# Reading a minibinder interface, side chain by side chain

Our starting design is a 93-residue minibinder that lays its third and fourth helices against a DUF2795 domain-containing protein from Gammaproteobacteria.

The binder: SFKEEIKARLKRIEETIKEYFGVNFKIDKERIVNGSAEETREEADRVFMTTWNLFDRVAEKDPDKDPKGRELIAKGSDLQLEVLKIYLDVKAN

The target: MARGTEGDSPIEVGSYLKGIDYPANQDQLIEQAQRNGAGSEVLEIFKNLPNEQYRNMADVMKAYGDVR

Predicted complex (target, then binder):
């Protein structure tokens, strides 16, 4: 509650990829999150992910968990 | 009803986790359907993280050469997406 930041919630971060087409690289993750209205905190999370090809949401979330 | 449908979807997630991964995982369905926004998010995050951890156990396999590995990875991805869909449906209502 007091934290209030979306970056601390995996499911909120993942929600910003709604509608993305896989496979997707880092630039495509950032673009989709922007289209879904992500703020700078969430965008910075995607910018910190490895620049590789992600096959699905699970691959993205594994990378997210590895860099948290 | 909407709430009963959400609970049924959550029960299917529990059953799928047991069937494919052998884990007795319990979802607090009341927190999902009747909780405050914060309570719902906390439980949804917990469930979402569980599906993420299940995927991590499988990801070291070579899915292109192992049909069972491909099935498990696909199922884990489906579970993550279903948890996300449930969460968004609850938020919208």
């Amino acid at each position: 509650m007091a934290r209030g930041t979306e970056g601390d919630s995996p499911i909120e971060v993942g929600s910003y990829l709604k509608g993305i087409d896989y496979p997707a690289n880092q630039d495509q993750l950032i673009e989709q999150a922007q289209r879904n209205g992500a703020g700078s905190e969430v965008l910075e999370i995607f910018k910190n992910l490895p620049n590789e090809q992600y096959r699905n949401m699970a691959d993205v979330m594994k990378a997210y968990g590895d860099v948290r | 009803s909407f709430k009963e449908e959400i609970k049924a979807r959550l029960k299917r997630i529990e059953e799928t986790i047991k069937e494919y991964f052998g884990v007795n995982f319990k979802i607090d369905k009341e927190r999902i359907v009747n909780g405050s926004a914060e309570e719902t998010r906390e439980e949804a995050d917990r469930v979402f993280m569980t599906t993420w951890n299940l995927f991590d156990r499988v990801a070291e396999k070579d899915p292109d050469k192992d049909p069972k590995g491909r099935e498990l990875i696909a199922k884990g991805s489906d579970l993550q997406l279903e948890v996300l869909k449930i969460y968004l449906d609850v938020k919208a209502n």

Every complex here is a computed model, and every binding outcome is a prediction drawn from it, with nothing measured.

Along helix 3, binder D45 hydrogen-bonds to target S9 and the backbone of I11, while binder F48 covers target P10, I11 and M61. Farther along, binder W52 and D56 meet target K62. From helix 4, binder Y87 and K91 hold target E12 through a hydrogen bond and a salt bridge, respectively.

All mutations are in the binder. We compare each mutant with the reference, meaning the best design so far.

## 1. P63E

P63E leaves predicted affinity about the same. This binder loop proline only grazes target R55, and glutamate finds no lasting partner, despite the opposite charge nearby. We keep the starting design.

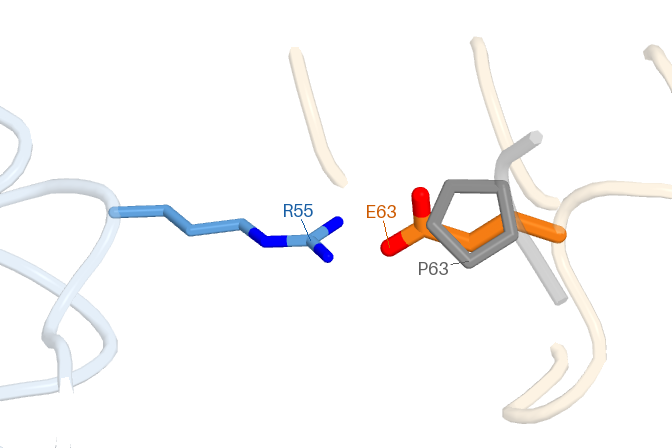
P63E near target R55, with the old side chain gray, the new one orange and the target blue. In every panel, a dashed line is a polar contact in that particular model; the discussion ignores those that don't recur across predictions.

## 2. W52V and K85D

W52V with K85D outperforms the reference in silico. Tryptophan leaned on target K62; the smaller valine meets target A58 and M61, and the pose shifts. On helix 4, aspartate replaces an unengaged lysine and forms a salt bridge with target K18. Either closer packing or charge pairing could explain the gain, and both mutations go forward.

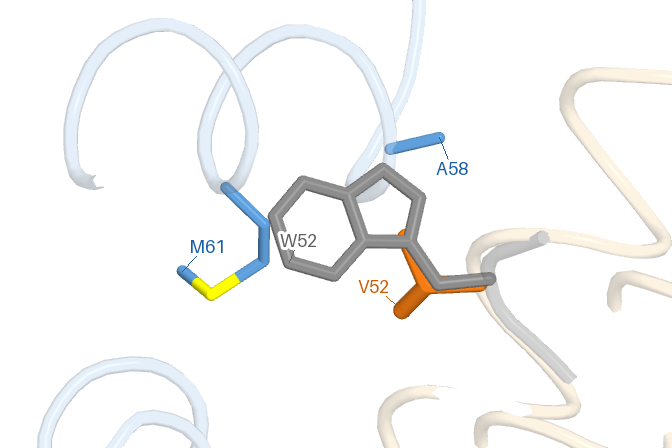
W52V beside target A58 and M61, with the old binder overlaid on the new pose.

## 3. Q80K and K91L

With Q80K and K91L, the modelled interface deteriorates. Binder position 80 gives up a faint contact with target M57, and leucine cannot keep the salt bridge to target E12. That lost bridge seems the likelier cause, though we cannot separate the mutations.

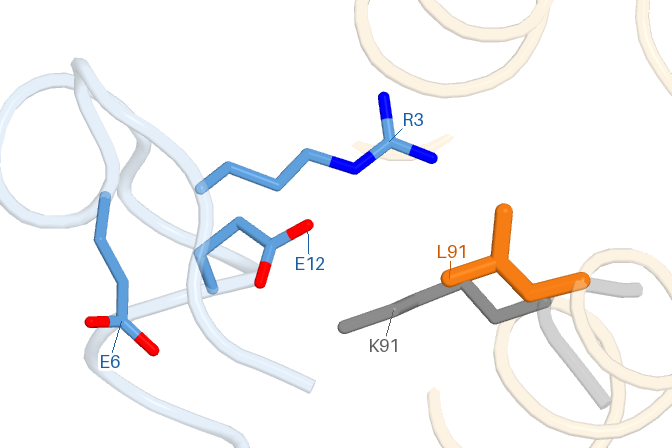
K91L with target R3, E6 and E12.

## 4. D85Y and L88W

The D85Y, L88W mutant is inferior by the score. Tryptophan spreads over target S15 as well as K18, which leucine already touched, but tyrosine only brushes K18 where aspartate paired with its charge. Extra aromatic packing apparently fails to repay the salt bridge.

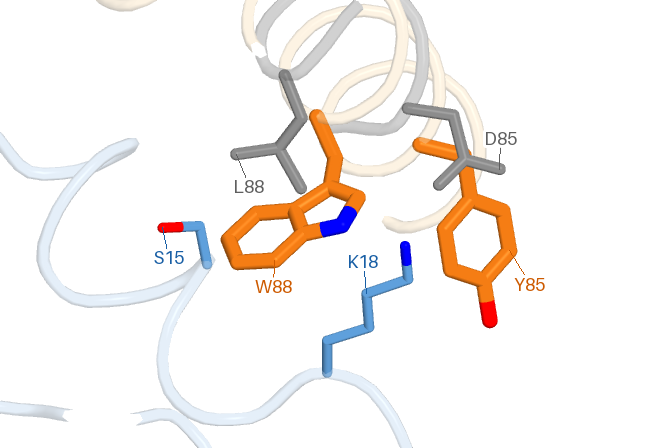
L88W and D85Y beside target S15 and K18.

## 5. F55Y

F55Y performs much like the reference in silico. The ring stays on target A58 and trades packing against target N56 for hydrogen bonds to target R55 and D59. Such bonds may do little more than replace bonds to water. Phenylalanine stays.

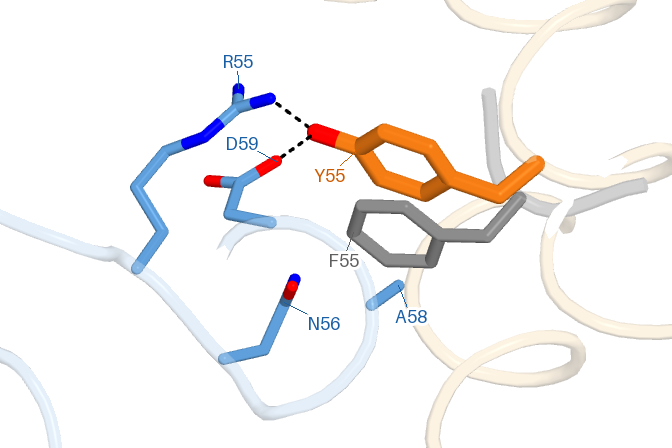
F55Y among target R55, N56, A58 and D59, with the old binder overlaid on the new pose.

## 6. D45W

With D45W, predicted affinity is far lower. Aspartate sits against target P10 and I11 and accepts a hydrogen bond from the I11 backbone, at the start of a helix, where a negative charge is typically welcome. With tryptophan, the binder cannot be placed reliably, so crowding and a lost bond are only inferences.

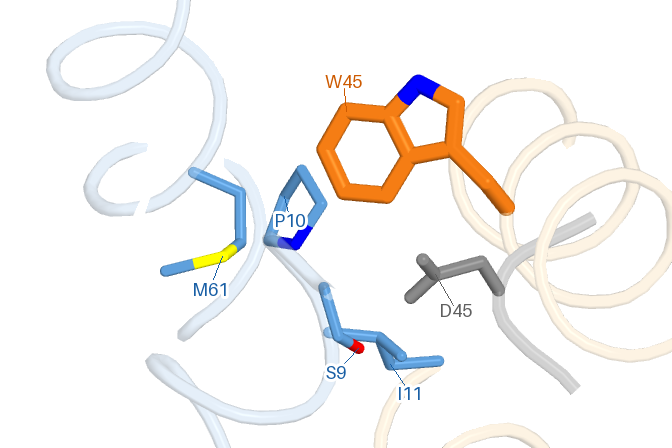
D45W with target S9, P10, I11 and M61.

## 7. A44M and D45F

Together, A44M and D45F underperform badly in silico. Both original residues lie by target I11, the alanine only just reaching it. The mutant's placement is too uncertain to read contacts from, but phenylalanine cannot supply aspartate's hydrogen bond, and both replacements add bulk.

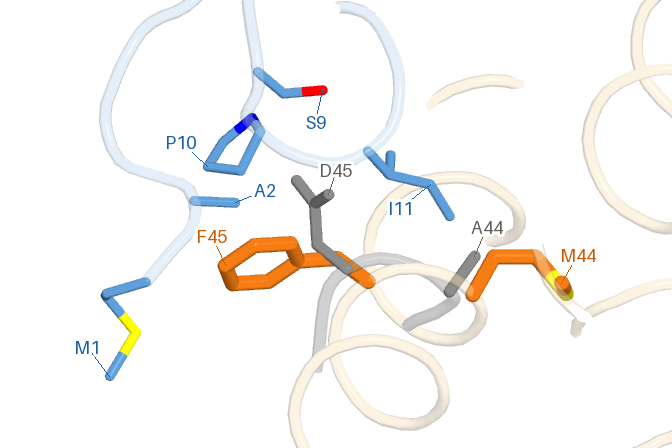
D45F and A44M with target M1, A2, S9, P10 and I11.

## 8. R41N

R41N improves the modelled interface. Arginine rested against target S9 and E12, whereas asparagine merely skims that region. Elsewhere, binder A44, M49 and D56 gain contacts with target I11, M61 and A58, respectively. Perhaps the shorter side chain lets helix 3 settle. This mutant becomes the reference.

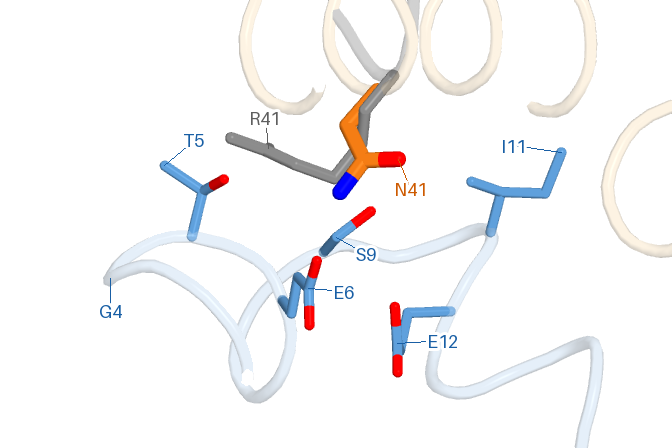
R41N near target G4, T5, E6, S9, I11 and E12.

## 9. V52M and D56M

For V52M with D56M, predicted affinity is lower. Binder position 52 keeps target A58 and swaps target M57 for M61. Methionine at 56 touches target K62, but the salt bridges to that lysine from binder D56 and E60 disappear. Either bulk at 52 or lost charge pairing could be responsible.

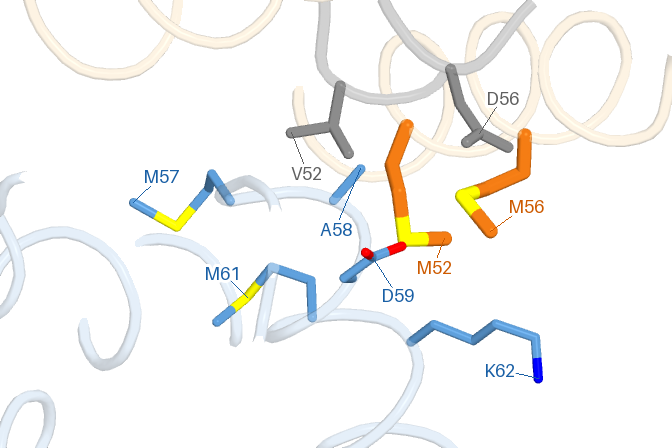
V52M and D56M with target M57, A58, D59, M61 and K62.

## 10. N41D and A44V

N41D plus A44V is far inferior by the score. Valine touches target I11 as alanine did, aspartate makes no stable contact, and packing thins farther along helix 3. The new acid may be repelled by target E6 and E12, or the branched valine may wedge the helix away.

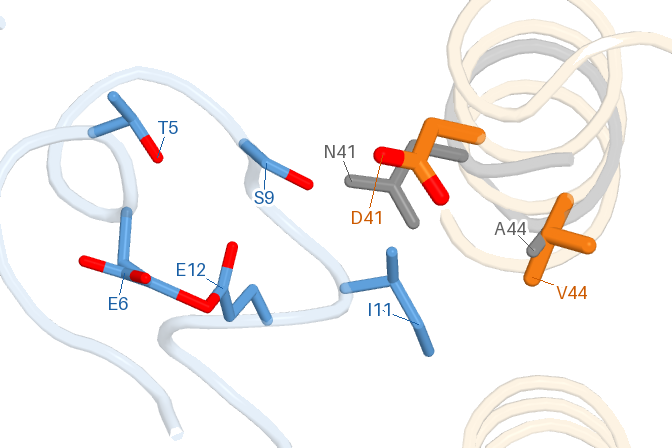
N41D and A44V near target T5, E6, S9, I11 and E12.

## 11. D56G and L84K

Under D56G and L84K, the modelled interface deteriorates sharply. Aspartate paired with target K62 and leucine lay against target S15; now no dependable arrangement emerges. Glycine may loosen helix 3, while lysine may bring a charge into a spot suited to hydrocarbon.

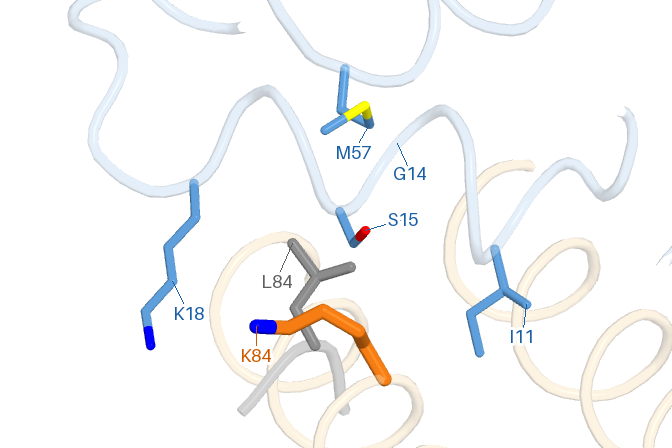
L84K with target I11, G14, S15, K18 and M57.

## 12. D45Y and D56N

D45Y with D56N gives much lower predicted affinity. Tyrosine still covers target P10 and I11, but the hydrogen bonds to target S9 and the I11 backbone are gone. The new asparagine, meanwhile, loses target A58 and K62. Given D45W on its own, position 45 is our main suspect.

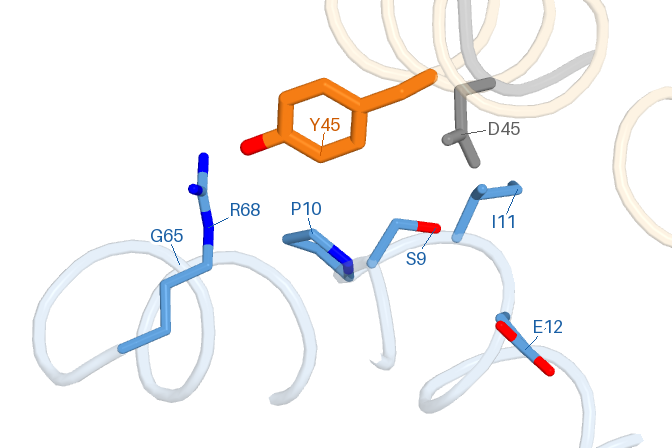
D45Y with target S9, P10, I11, E12, G65 and R68.

## 13. N41S

N41S underperforms in silico. Serine just reaches target S9 and I11, whereas asparagine also skimmed target T5, E6 and E12. Binder D45 loses its hydrogen bond to target S9, which may contribute. Shortening this side chain is evidently no general recipe.

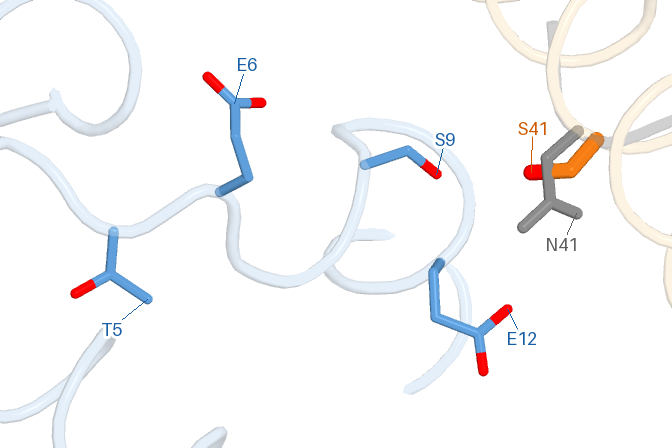
N41S near target T5, E6, S9 and E12.

## 14. V52Y and L84W

Combine V52Y with L84W, and the mutant is greatly inferior by the score. Valine fitted against target M57 and A58, and leucine against target S15. Their large aromatic replacements yield no trustworthy complex, plausibly because one or both hold the helices off the surface.

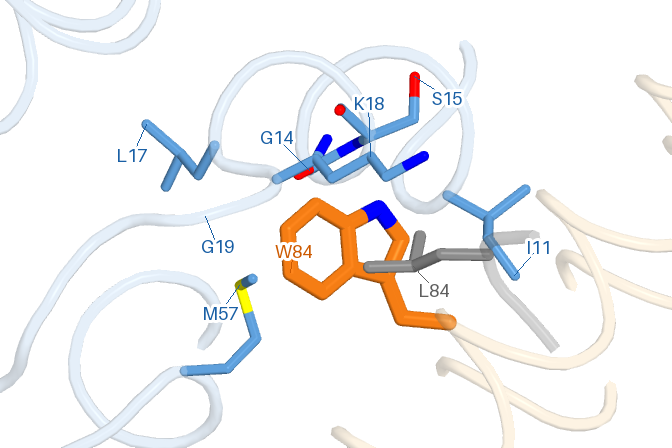
L84W with target I11, G14, S15, L17, K18, G19 and M57.

## 15. M49F

After M49F, predicted affinity is essentially unchanged. Phenylalanine keeps methionine's contacts with target P10 and M61 and adds K62, but neighbouring binder F48 lets go of target P10. Gains and losses across the interface seem to cancel, and methionine remains.

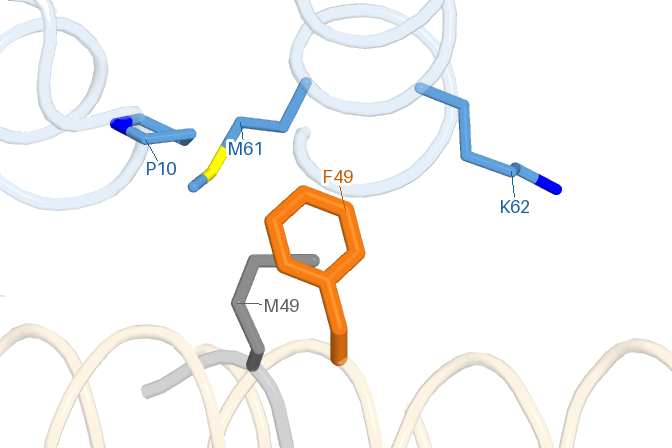
M49F beside target P10, M61 and K62.

## 16. D56L and L84I

D56L with L84I is superior by the score. Leucine retains target A58, isoleucine retains target S15, and binder F55 gains contact with target A58. The salt bridges to target K62 vanish, so they are dispensable here. Nonpolar cover around target A58 may help, as may isoleucine's shape. Both mutations enter the reference.

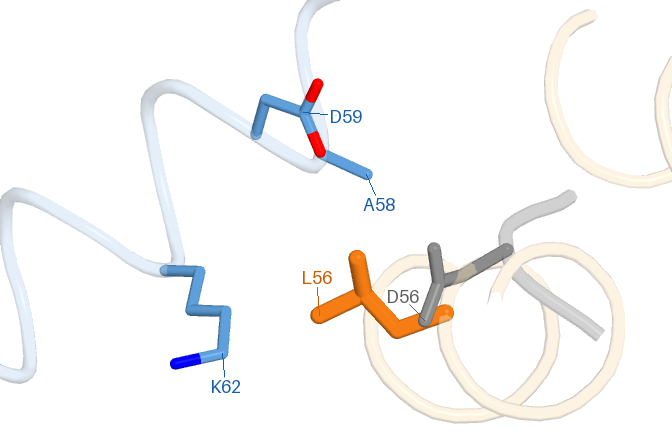
D56L with target A58, D59 and K62.

## 17. L56M

L56M is level with the reference in silico. Either nonpolar side chain rests on target A58, and we keep leucine. This tolerance hints that V52M was the burden in mutant 9, although the surrounding sequence differs.

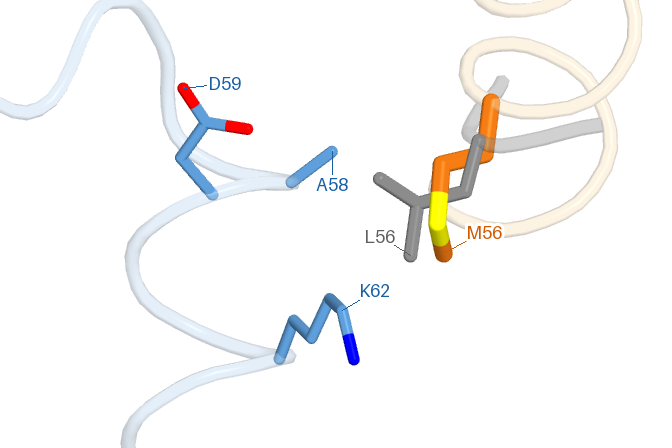
L56M beside target A58, D59 and K62.

## 18. N41R and F55V

With N41R and F55V, predicted affinity is higher. Asparagine was only grazing target S9; the restored arginine lies against target E6. Valine keeps target A58 while releasing target N56, and binder Q80 and I84 gain packing. Since arginine fared worse than asparagine earlier, either valine drives the gain or the preference at 41 depends on context. Both are kept.

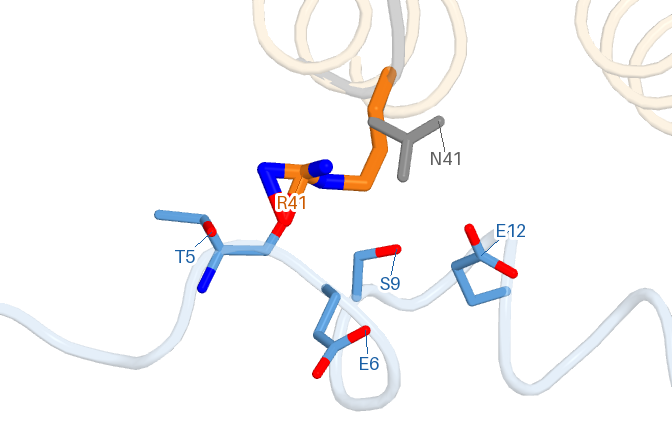
N41R near target T5, E6, S9 and E12.

## What this target wants

Mutant 18 is the best overall and far outperforms the start in silico. It carries W52V, F55V, D56L, L84I and K85D.

Its sequence: SFKEEIKARLKRIEETIKEYFGVNFKIDKERIVNGSAEETREEADRVFMTTVNLVLRVAEKDPDKDPKGRELIAKGSDLQLEVIDIYLDVKAN

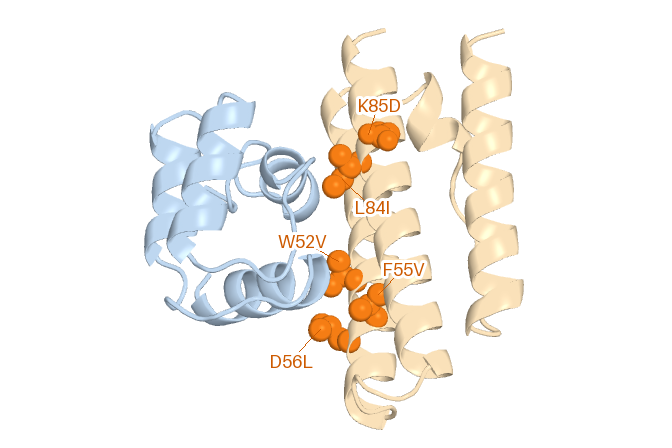
The final complex, with the target pale blue, the binder pale orange and side chains that differ from the start as orange spheres.

The predictions favor a nonpolar centre with well-placed polar anchors. On the binder, aspartate at 45 bonds to the target I11 backbone, and aspartate at 85 pairs with target K18. Binder Y87 and K91 engage target E12, while binder F48 spans target P10, I11, M57 and M61. Positions 48 and 87 are never varied, so their importance rests on contacts alone.

Around target A58, the favored designs carry modest aliphatic side chains: valine at binder 52 and 55, and leucine or methionine at 56. Isoleucine at binder 84 covers target I11, S15 and K18. Most of these choices arrive in pairs, so individual credit is uncertain. Binder 49 accepts methionine or phenylalanine, and binder 41 takes asparagine or arginine, depending on the accompanying residues.

Above all, the predictions argue against aromatics at binder 45. They also disfavor combinations that break the salt bridges to target E12 or K18, enlarge binder 52 and 84, join glycine at 56 with lysine at 84, or put an acid at 41 beside a bulkier 44.